# Changing a nanobody against a DUF2653 family protein

The target is a DUF2653 family protein from Heyndrickxia.

Target sequence: METLKLSEQDLINAVCMYVADQHYAYPENVMAVLTYDDDTGYGADVELNGRDLDPLTEPKLIQAIRKYLEEAYSIDPFAVSIRLEIEDQDGMVAYVD

Starting nanobody, numbered sequentially along the chain: QVQLQESGGGLVQPGGSLRLSCAASGFNLRQAYLSWVRQAPGEGREWVSDIRGFSGKTYYADSVKGRFTIARDNVKNTLYLLMDSLKSDDTAVYYCARNYGIGRKVGGFVYWGQGTQVTVSS

Computed backbone of the complex, before any changes:
């Protein structure tokens, strides 16, 4: 399989879909901002209908991406590796091998 | 491509006002943390103000609180800094910057604009 690159918008969509599922809500009602901290790693801040929710930790962000790969790309989420990067021009992205 | 372009700087007298603009492209302002950061001659960079993506909650350094107002226009994808009651200490190059951190931390800044000069002088 060729390396797939998920854009920052793909990552935001993945988070919104994941959070919406967890809360029995629609993804368009979820807002997400991707985060990175040197100590805690990658994550996301999230709101549902204007209410702040617990942020996603890196493990949960990865889970959201795996679910997104299965639903949007029909990729077996356990047959690939996922690597998050922050790039000067493209922002936060994921490489899927 | 992520791009940030500042404008609106200039020369102003103490007590005066300016409005800085930062035109953003390549991402949606509502889905990012954006900051105004300034750098006076010979000094390090100083965080000035944040606006958070979806809620629009604003944060200010103590040195500018009550005088500066951060705002955004999500339709134009443009960030603003409204500066009132300017002092000589506000003289600096002002940058807008995209970050992945929270609050005043500089960690996670991915992109900086070229900056716009603000000079407060009699």
């Amino acid at each position: 399989m060729e390396t797939l690159k998920l854009s920052e918008q793909d990552l935001i969509n993945a988070v919104c879909m994941y959070v919406a599922d967890q809360h029995y809500a629609y993804p368009e009602n979820v807002m997400a901002v991707l985060t990175y901290d040197d100590d805690t790693g990658y994550g996301a801040d999230v709101e549902l209908n204007g209410r702040d929710l617990d942020p996603l930790t890196e493990p949960k962000l990865i889970q959201a991406i795996r679910k997104y790969l299965e639903e949007a790309y029909s990729i077996d989420p356990f047959a690939v590796s996922i690597r998050l990067e922050i790039e000067d021009q493209d922002g936060m992205v994921a490489y899927v091998d | 491509q992520v791009q940030l372009q500042e404008s609106g700087g200039g020369l102003v007298q103490p007590g005066g006002s300016l409005r800085l603009s930062c035109a953003a492209s390549g991402f949606n302002l509502r889905q990012a943390y954006l900051s105004w950061v300034r750098q006076a001659p010979g000094e390090g960079r100083e965080w000035v103000s944040d606006i958070r993506g979806f809620s629009g909650k604003t944060y200010y350094a103590d040195s500018v609180k009550g005088r500066f107002t951060i705002a955004r226009d999500n339709v134009k994808n443009t960030l603003y800094l409204l500066m009132d009651s300017l002092k000589s200490d506000d003289t600096a190059v002002y940058y807008c910057a995209r970050n992945y951190g929270i609050g005043r931390k500089v960690g996670g800044f991915v992109y900086w604009g070229q900056g716009t000069q603000v000079t407060v002088s009699s």

All structures and effects on binding described here are computed, not measured.

## Round 1: R98Y

The binder's R98, in CDR3, forms a salt bridge with target E8. What happens when tyrosine takes its place?

The variant is a poorer predicted binder than the starting design, which remains the current lead. It has no reliable modelled position on the target, probably because neutral tyrosine cannot replace arginine's charge pairing with E8.

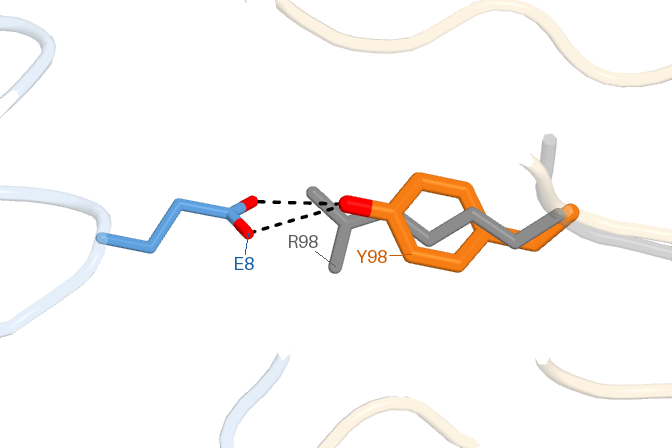
R98Y beside target E8, with the old side chain in gray, the new one in orange and the target in blue. Each close-up shows one of several predicted models, with close polar atoms joined by dashes; the text counts only contacts that most of the models share.

## Round 2: R52N

In CDR2, the binder's R52 only grazes target D45. How does asparagine fare here?

The predicted effect is negative, so R52 stays. The modelled complex becomes uncertain. A long, positive side chain may attract the acidic D45 even with little direct contact, which short, neutral asparagine would do less well.

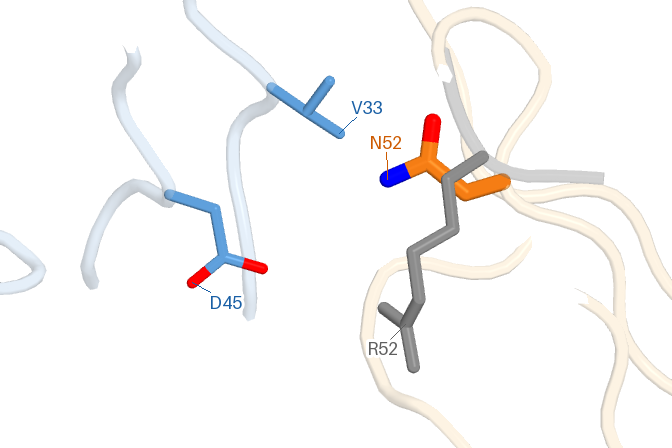
R52N with target V33 and D45.

## Round 3: Y100P and V110A

The binder's Y100, in CDR3, lies against target E8, L34, T35, Y36, I86, G91 and M92. It hydrogen-bonds to E8 and the backbone of M92, and its own backbone pairs with that of Y36. Binder V110, in the same loop, rests on target I86. What follows from proline at 100 and alanine at 110?

Together they give a poorer predicted binder and are dropped. No dependable pose emerges. Proline lacks both the aromatic ring and a backbone NH, while alanine offers I86 less surface, so either change could be responsible.

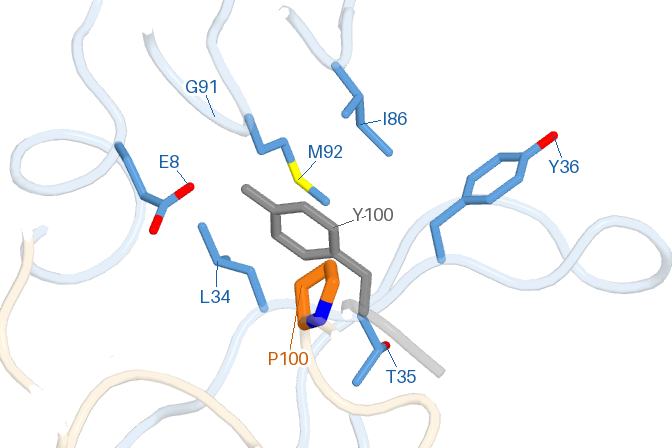
Y100P laid onto the earlier design's pose, among target residues including E8, Y36, I86 and M92.

## Round 4: Y100F and F109I

Phenylalanine keeps the ring of binder Y100 but lacks the hydroxyl that can bond to target E8. What does it do alongside isoleucine at F109, a CDR3 residue with no stable target contact?

Predicted binding is essentially unchanged, and the current lead stands. F100 keeps the backbone pairing with target Y36 and still touches T35, Y36, I86 and M92, but the hydrogen bonds to E8 and M92 disappear. Binder Y111 gains contact with target E87. The ring may matter more than the hydroxyl, although F109I could be masking a loss.

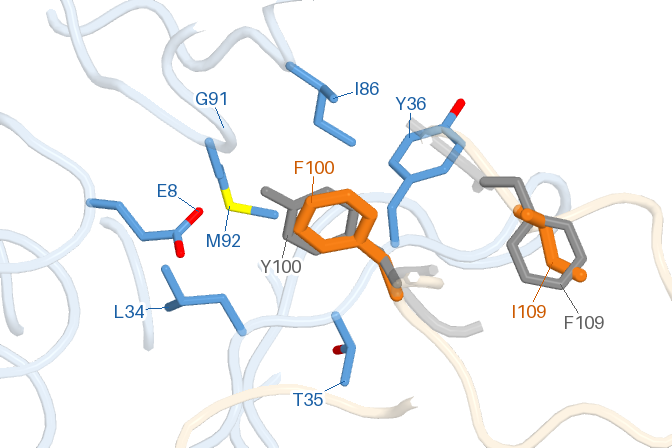
Y100F and F109I, with target residues including E8, T35, Y36, I86 and M92.

## Round 5: I102P and G107D

Neither I102 nor G107, both in the binder's CDR3, keeps in contact with the target. How does the design respond to proline and aspartate, respectively?

It is a better predicted binder and becomes the current lead, carrying both changes. Neither new residue engages the target steadily, and binder R30 loses its contact with target M31, so the contacts do not explain the gain. Proline may stiffen the loop in a useful shape, but this round cannot separate the pair.

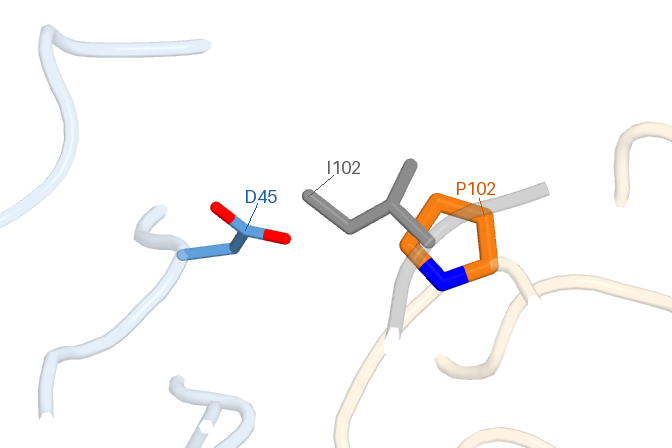
I102P with target D45.

## Round 6: Y33R

The binder's Y33, in CDR1, leans on target V33 and hydrogen-bonds to target D45. What is the effect of arginine?

The predicted effect is strongly negative, and Y33 is kept. The variant cannot be placed on the target with confidence. Arginine could in principle pair with D45, but tyrosine probably fits because it offers a flat surface to valine and a hydroxyl to aspartate at once.

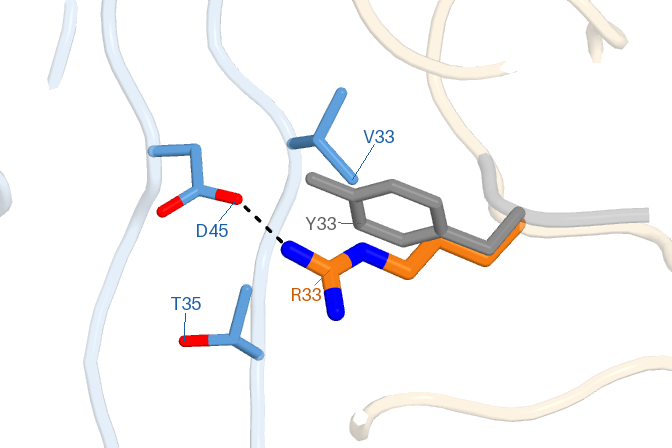
Y33R with target V33, T35 and D45.

## Round 7: Q31F and Y100V

Binder Q31, in CDR1, sits against I12 on a target helix, while Y100 occupies the site around target Y36, I86 and M92. What comes of phenylalanine at 31 with valine at 100?

The result is a much poorer predicted binder, and neither change is kept. Its binding geometry is unresolved. Valine probably cannot span the surface that tyrosine covers, and phenylalanine may crowd the helix, but their separate costs are unknown.

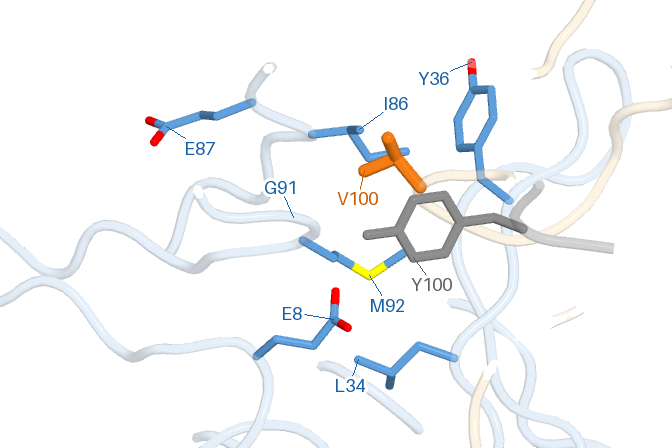
Y100V overlaid on the earlier design's pose, near target E8, Y36, I86 and M92.

## Round 8: R98N

What if binder R98, the salt-bridge partner of target E8, becomes a small, polar asparagine?

This change has a large negative predicted effect and is discarded. No trustworthy complex is modelled. Since tyrosine also falls short here, the position seems to need arginine's charge and reach, beyond a simple ability to hydrogen-bond.

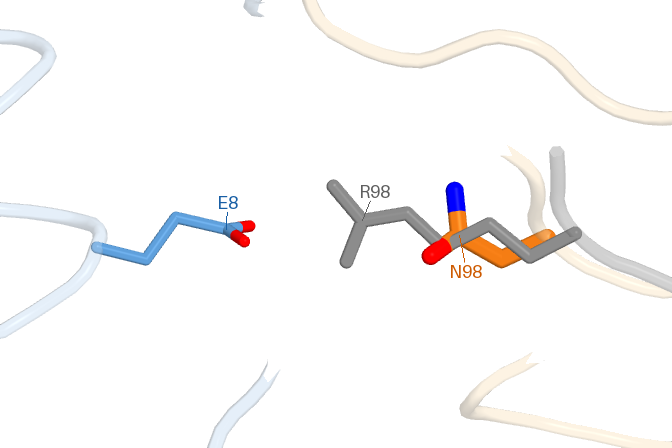
R98N with target E8.

## Round 9: N28T and L29I

The binder's N28 and L29, in CDR1, make no lasting contact with the target. What do threonine at 28 and isoleucine at 29 bring?

They make a much better predicted binder, which takes over as the current lead. T28 brushes target Q9, I29 has no steady partner, and framework residue V2 now settles against target Q89. These modest contacts hardly explain so large a gain. Both new side chains branch at the beta carbon and may favor a suitable CDR1 shape, though neither can be credited alone.

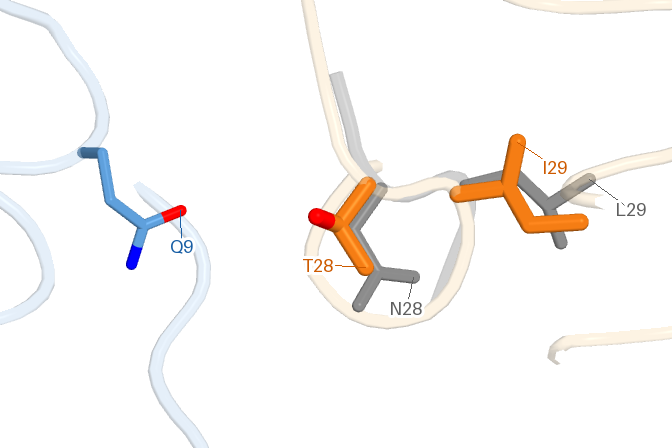
N28T and L29I with target Q9.

## Round 10: F27K

Binder F27, in CDR1, makes only glancing contact with the acidic target residue E8. How does lysine do in its place?

The variant is a far poorer predicted binder, so F27 remains. Despite the complementary charge, no convincing pose appears. An aromatic residue here often tucks into the nanobody and supports CDR1, and losing that support may outweigh any attraction to E8.

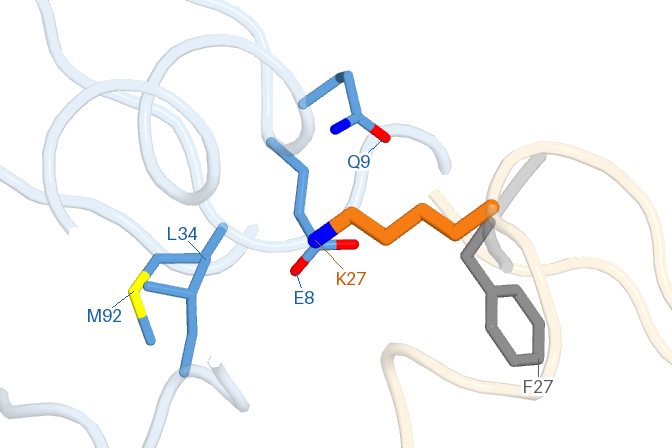
F27K laid onto the earlier design's pose, with target E8, Q9, L34 and M92.

## Round 11: Q31R and Y100S

Binder Q31 contacts target I12, and Y100 both bonds to target E8 and covers the patch around I86. What happens with arginine at 31 and serine at 100?

The predicted effect is sharply negative, and the current lead holds. The binder's placement becomes doubtful. Serine retains a hydroxyl but probably lacks the reach and bulk for this site, while arginine brings charge beside a nonpolar isoleucine. Either could contribute.

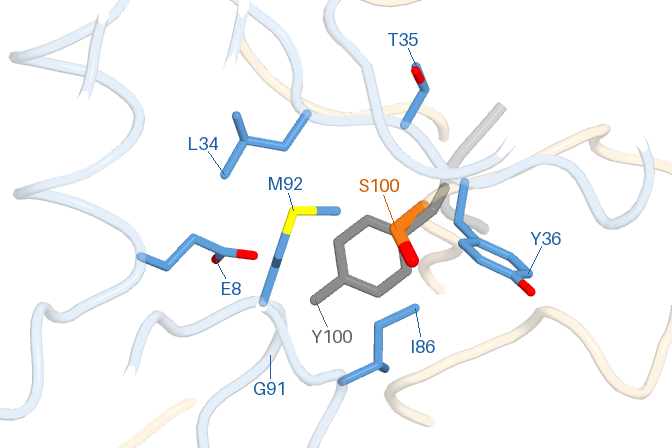
Y100S with target residues including E8, Y36, I86 and M92.

## Round 12: Q31M

Methionine is close to glutamine in size but nonpolar. What does it do as the sole change at binder Q31, next to target I12?

It yields a much poorer predicted binder and is not retained. The methionine still touches I12, and binder Q1 gains a hydrogen bond to target Q89, so the contacts leave the loss unexplained. Glutamine's polar amide may suit the surroundings better. The result also cautions against blaming Y100 alone when both positions change.

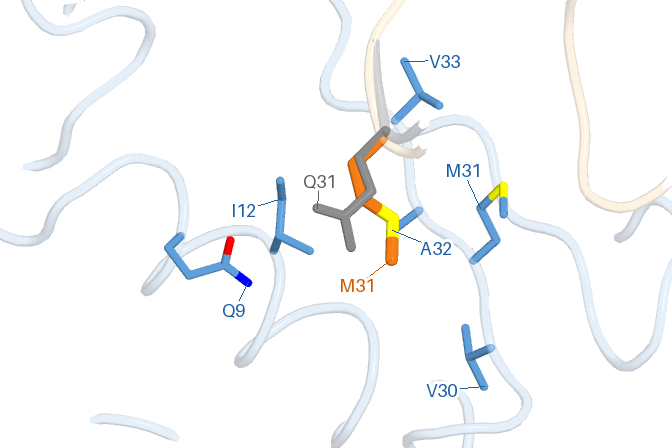
The binder's Q31M with target Q9, I12 and V30 through V33.

## Round 13: Q31V and Y100V

Suppose valine replaces both binder Q31, beside target I12, and Y100, beside target Y36 and M92. Where does that leave the design?

It is a far poorer predicted binder than the current lead, and both changes are set aside. The model finds no reliable arrangement. Short, branched valine may fail to reach the target at either position.

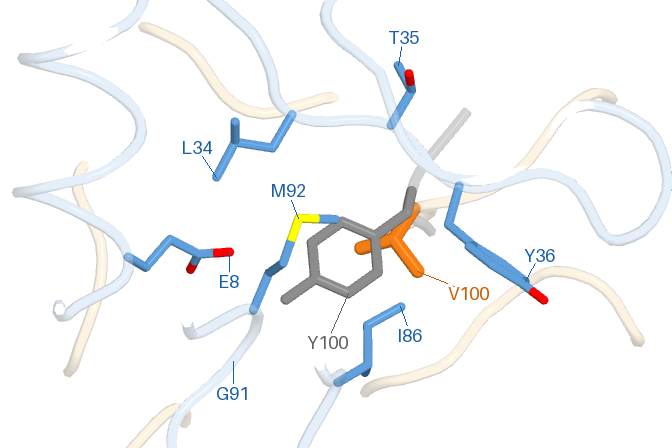
Y100V superimposed on the earlier design's pose, near target E8, Y36, I86 and M92.

## Round 14: T28I and Y100G

Binder T28 lightly touches target Q9, while Y100 pairs with the target strand at Y36. What is the outcome of isoleucine at 28 and glycine at 100?

A large negative predicted effect rules out the pair. The bound pose is uncertain. Glycine removes the whole side chain and may loosen the backbone that pairs with Y36, though losing threonine's hydroxyl could also matter.

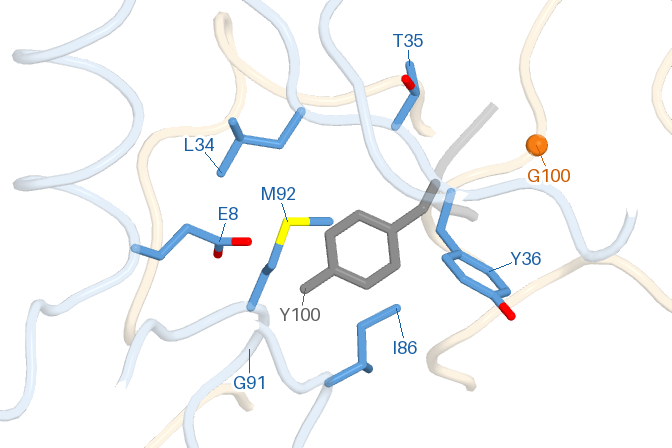
Y100G laid onto the earlier design's pose, near target E8, T35, Y36 and M92.

## Round 15: G53P and F109M

In CDR2, binder G53 just reaches target E47, whereas F109 in CDR3 has no regular target partner. How do proline at 53 and methionine at 109 fare?

The combination is a much poorer predicted binder and goes no further. Binder P53 and F54 gain contact with target V33, and Q1 bonds to target Q89, but F54 loses a backbone hydrogen bond to target E47. M109 makes no steady contact. Proline may bend CDR2 away from that bond, although a cost from F109M cannot be excluded.

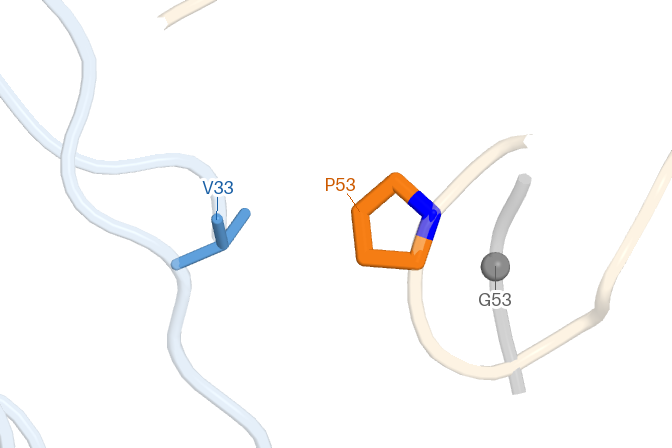
G53P with target V33, the old binder laid onto the new pose.

## Round 16: G103S

The binder's G103, in CDR3, has no persistent contact with the target. What difference, if any, does serine make?

The predicted effect is positive, and G103S joins the current lead. Serine has no steady target contact either, and binder F54 loses its contact with target M31. The benefit is therefore probably indirect, perhaps because serine narrows the range of shapes that glycine allows the loop.

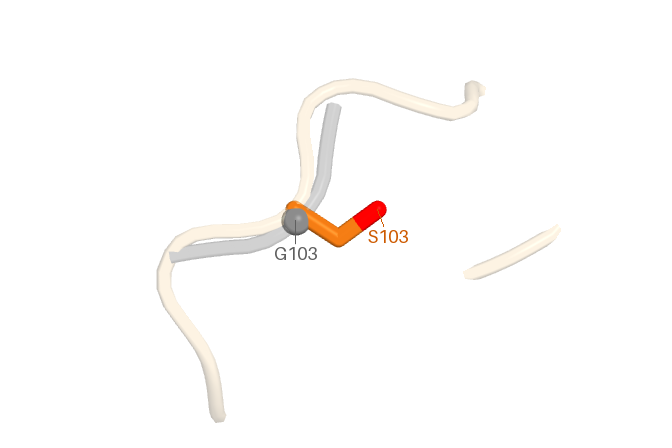
G103S, with no target residue near enough to be drawn.

## Round 17: Q31L and Y100H

Binder Q31 still meets target I12, and Y100 lies against target T35, Y36, I86, G91 and M92. What results from leucine at 31 and histidine at 100?

This variant is a far poorer predicted binder, and both changes are rejected. It lacks a well-defined pose. Histidine's smaller, more polar ring may fill the site poorly, and leucine, like methionine, removes the amide at 31. Their shares of the loss are unknown.

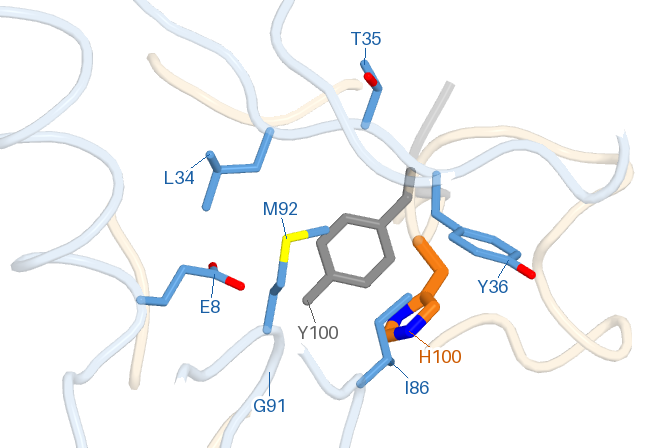
Y100H overlaid on the earlier design's pose, near target E8, Y36, I86 and M92.

## Round 18: D107G

Binder D107, introduced into CDR3 in round 5, makes no stable target contact. What happens when it reverts to glycine?

The predicted effect is about neutral, so the current lead keeps D107. Glycine has no steady partner either, while binder F54 regains contact with target M31. This suggests that I102P supplies the gain in round 5, although other positions now differ too.

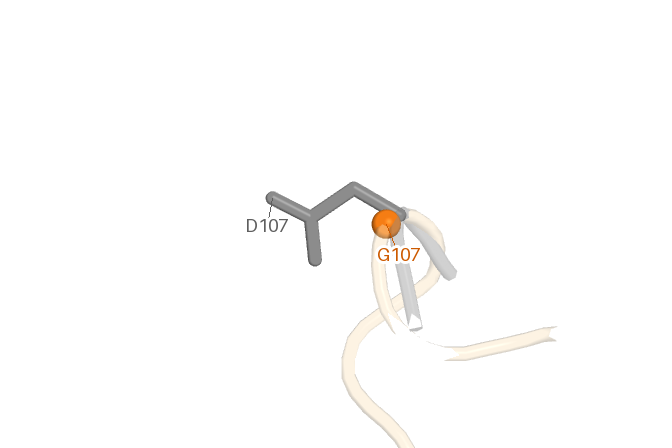
D107G, with no target residue close enough to show.

## The resulting design and what the target wants

The best design is the one from round 16. It carries N28T, L29I, I102P, G103S and G107D, has a confidently modelled interface, and is a much better predicted binder than the start.

Final sequence: QVQLQESGGGLVQPGGSLRLSCAASGFTIRQAYLSWVRQAPGEGREWVSDIRGFSGKTYYADSVKGRFTIARDNVKNTLYLLMDSLKSDDTAVYYCARNYGPSRKVDGFVYWGQGTQVTVSS

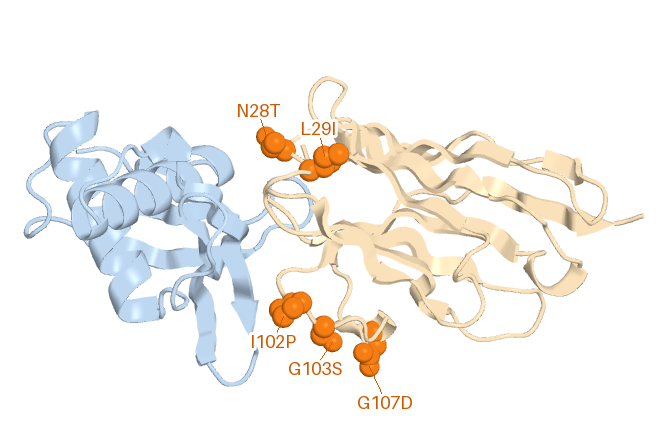
The final complex, with the target in pale blue, the binder in pale orange and the side chains that differ from the start as orange spheres.

The predictions favor a large aromatic residue at binder position 100, lying against target T35, Y36, I86 and M92 with its backbone paired to Y36. Tyrosine also bonds to target E8, though phenylalanine is tolerated alongside F109I. They favor arginine at 98 for the salt bridge to E8, glutamine at 31 against target I12, and tyrosine at 33 for target V33 and D45.

Backbone hydrogen bonds extend the modelled interface, joining binder F54 to target E47, binder V2 to target Q89, and binder Y111 to target E87 and G91. The binder's aromatic F27 and positive R52 also appear worth keeping despite their faint contacts.

Designs fare worse in the predictions when they lose the charge at 52 or 98, replace F27, Q31 or Y33, or carry paired changes that include a residue smaller than phenylalanine at 100 or proline at 53. The predicted gains come from loop positions with little direct contact: threonine and isoleucine together at 28 and 29, serine at 103 and probably proline at 102. These may help hold the contacting residues in place.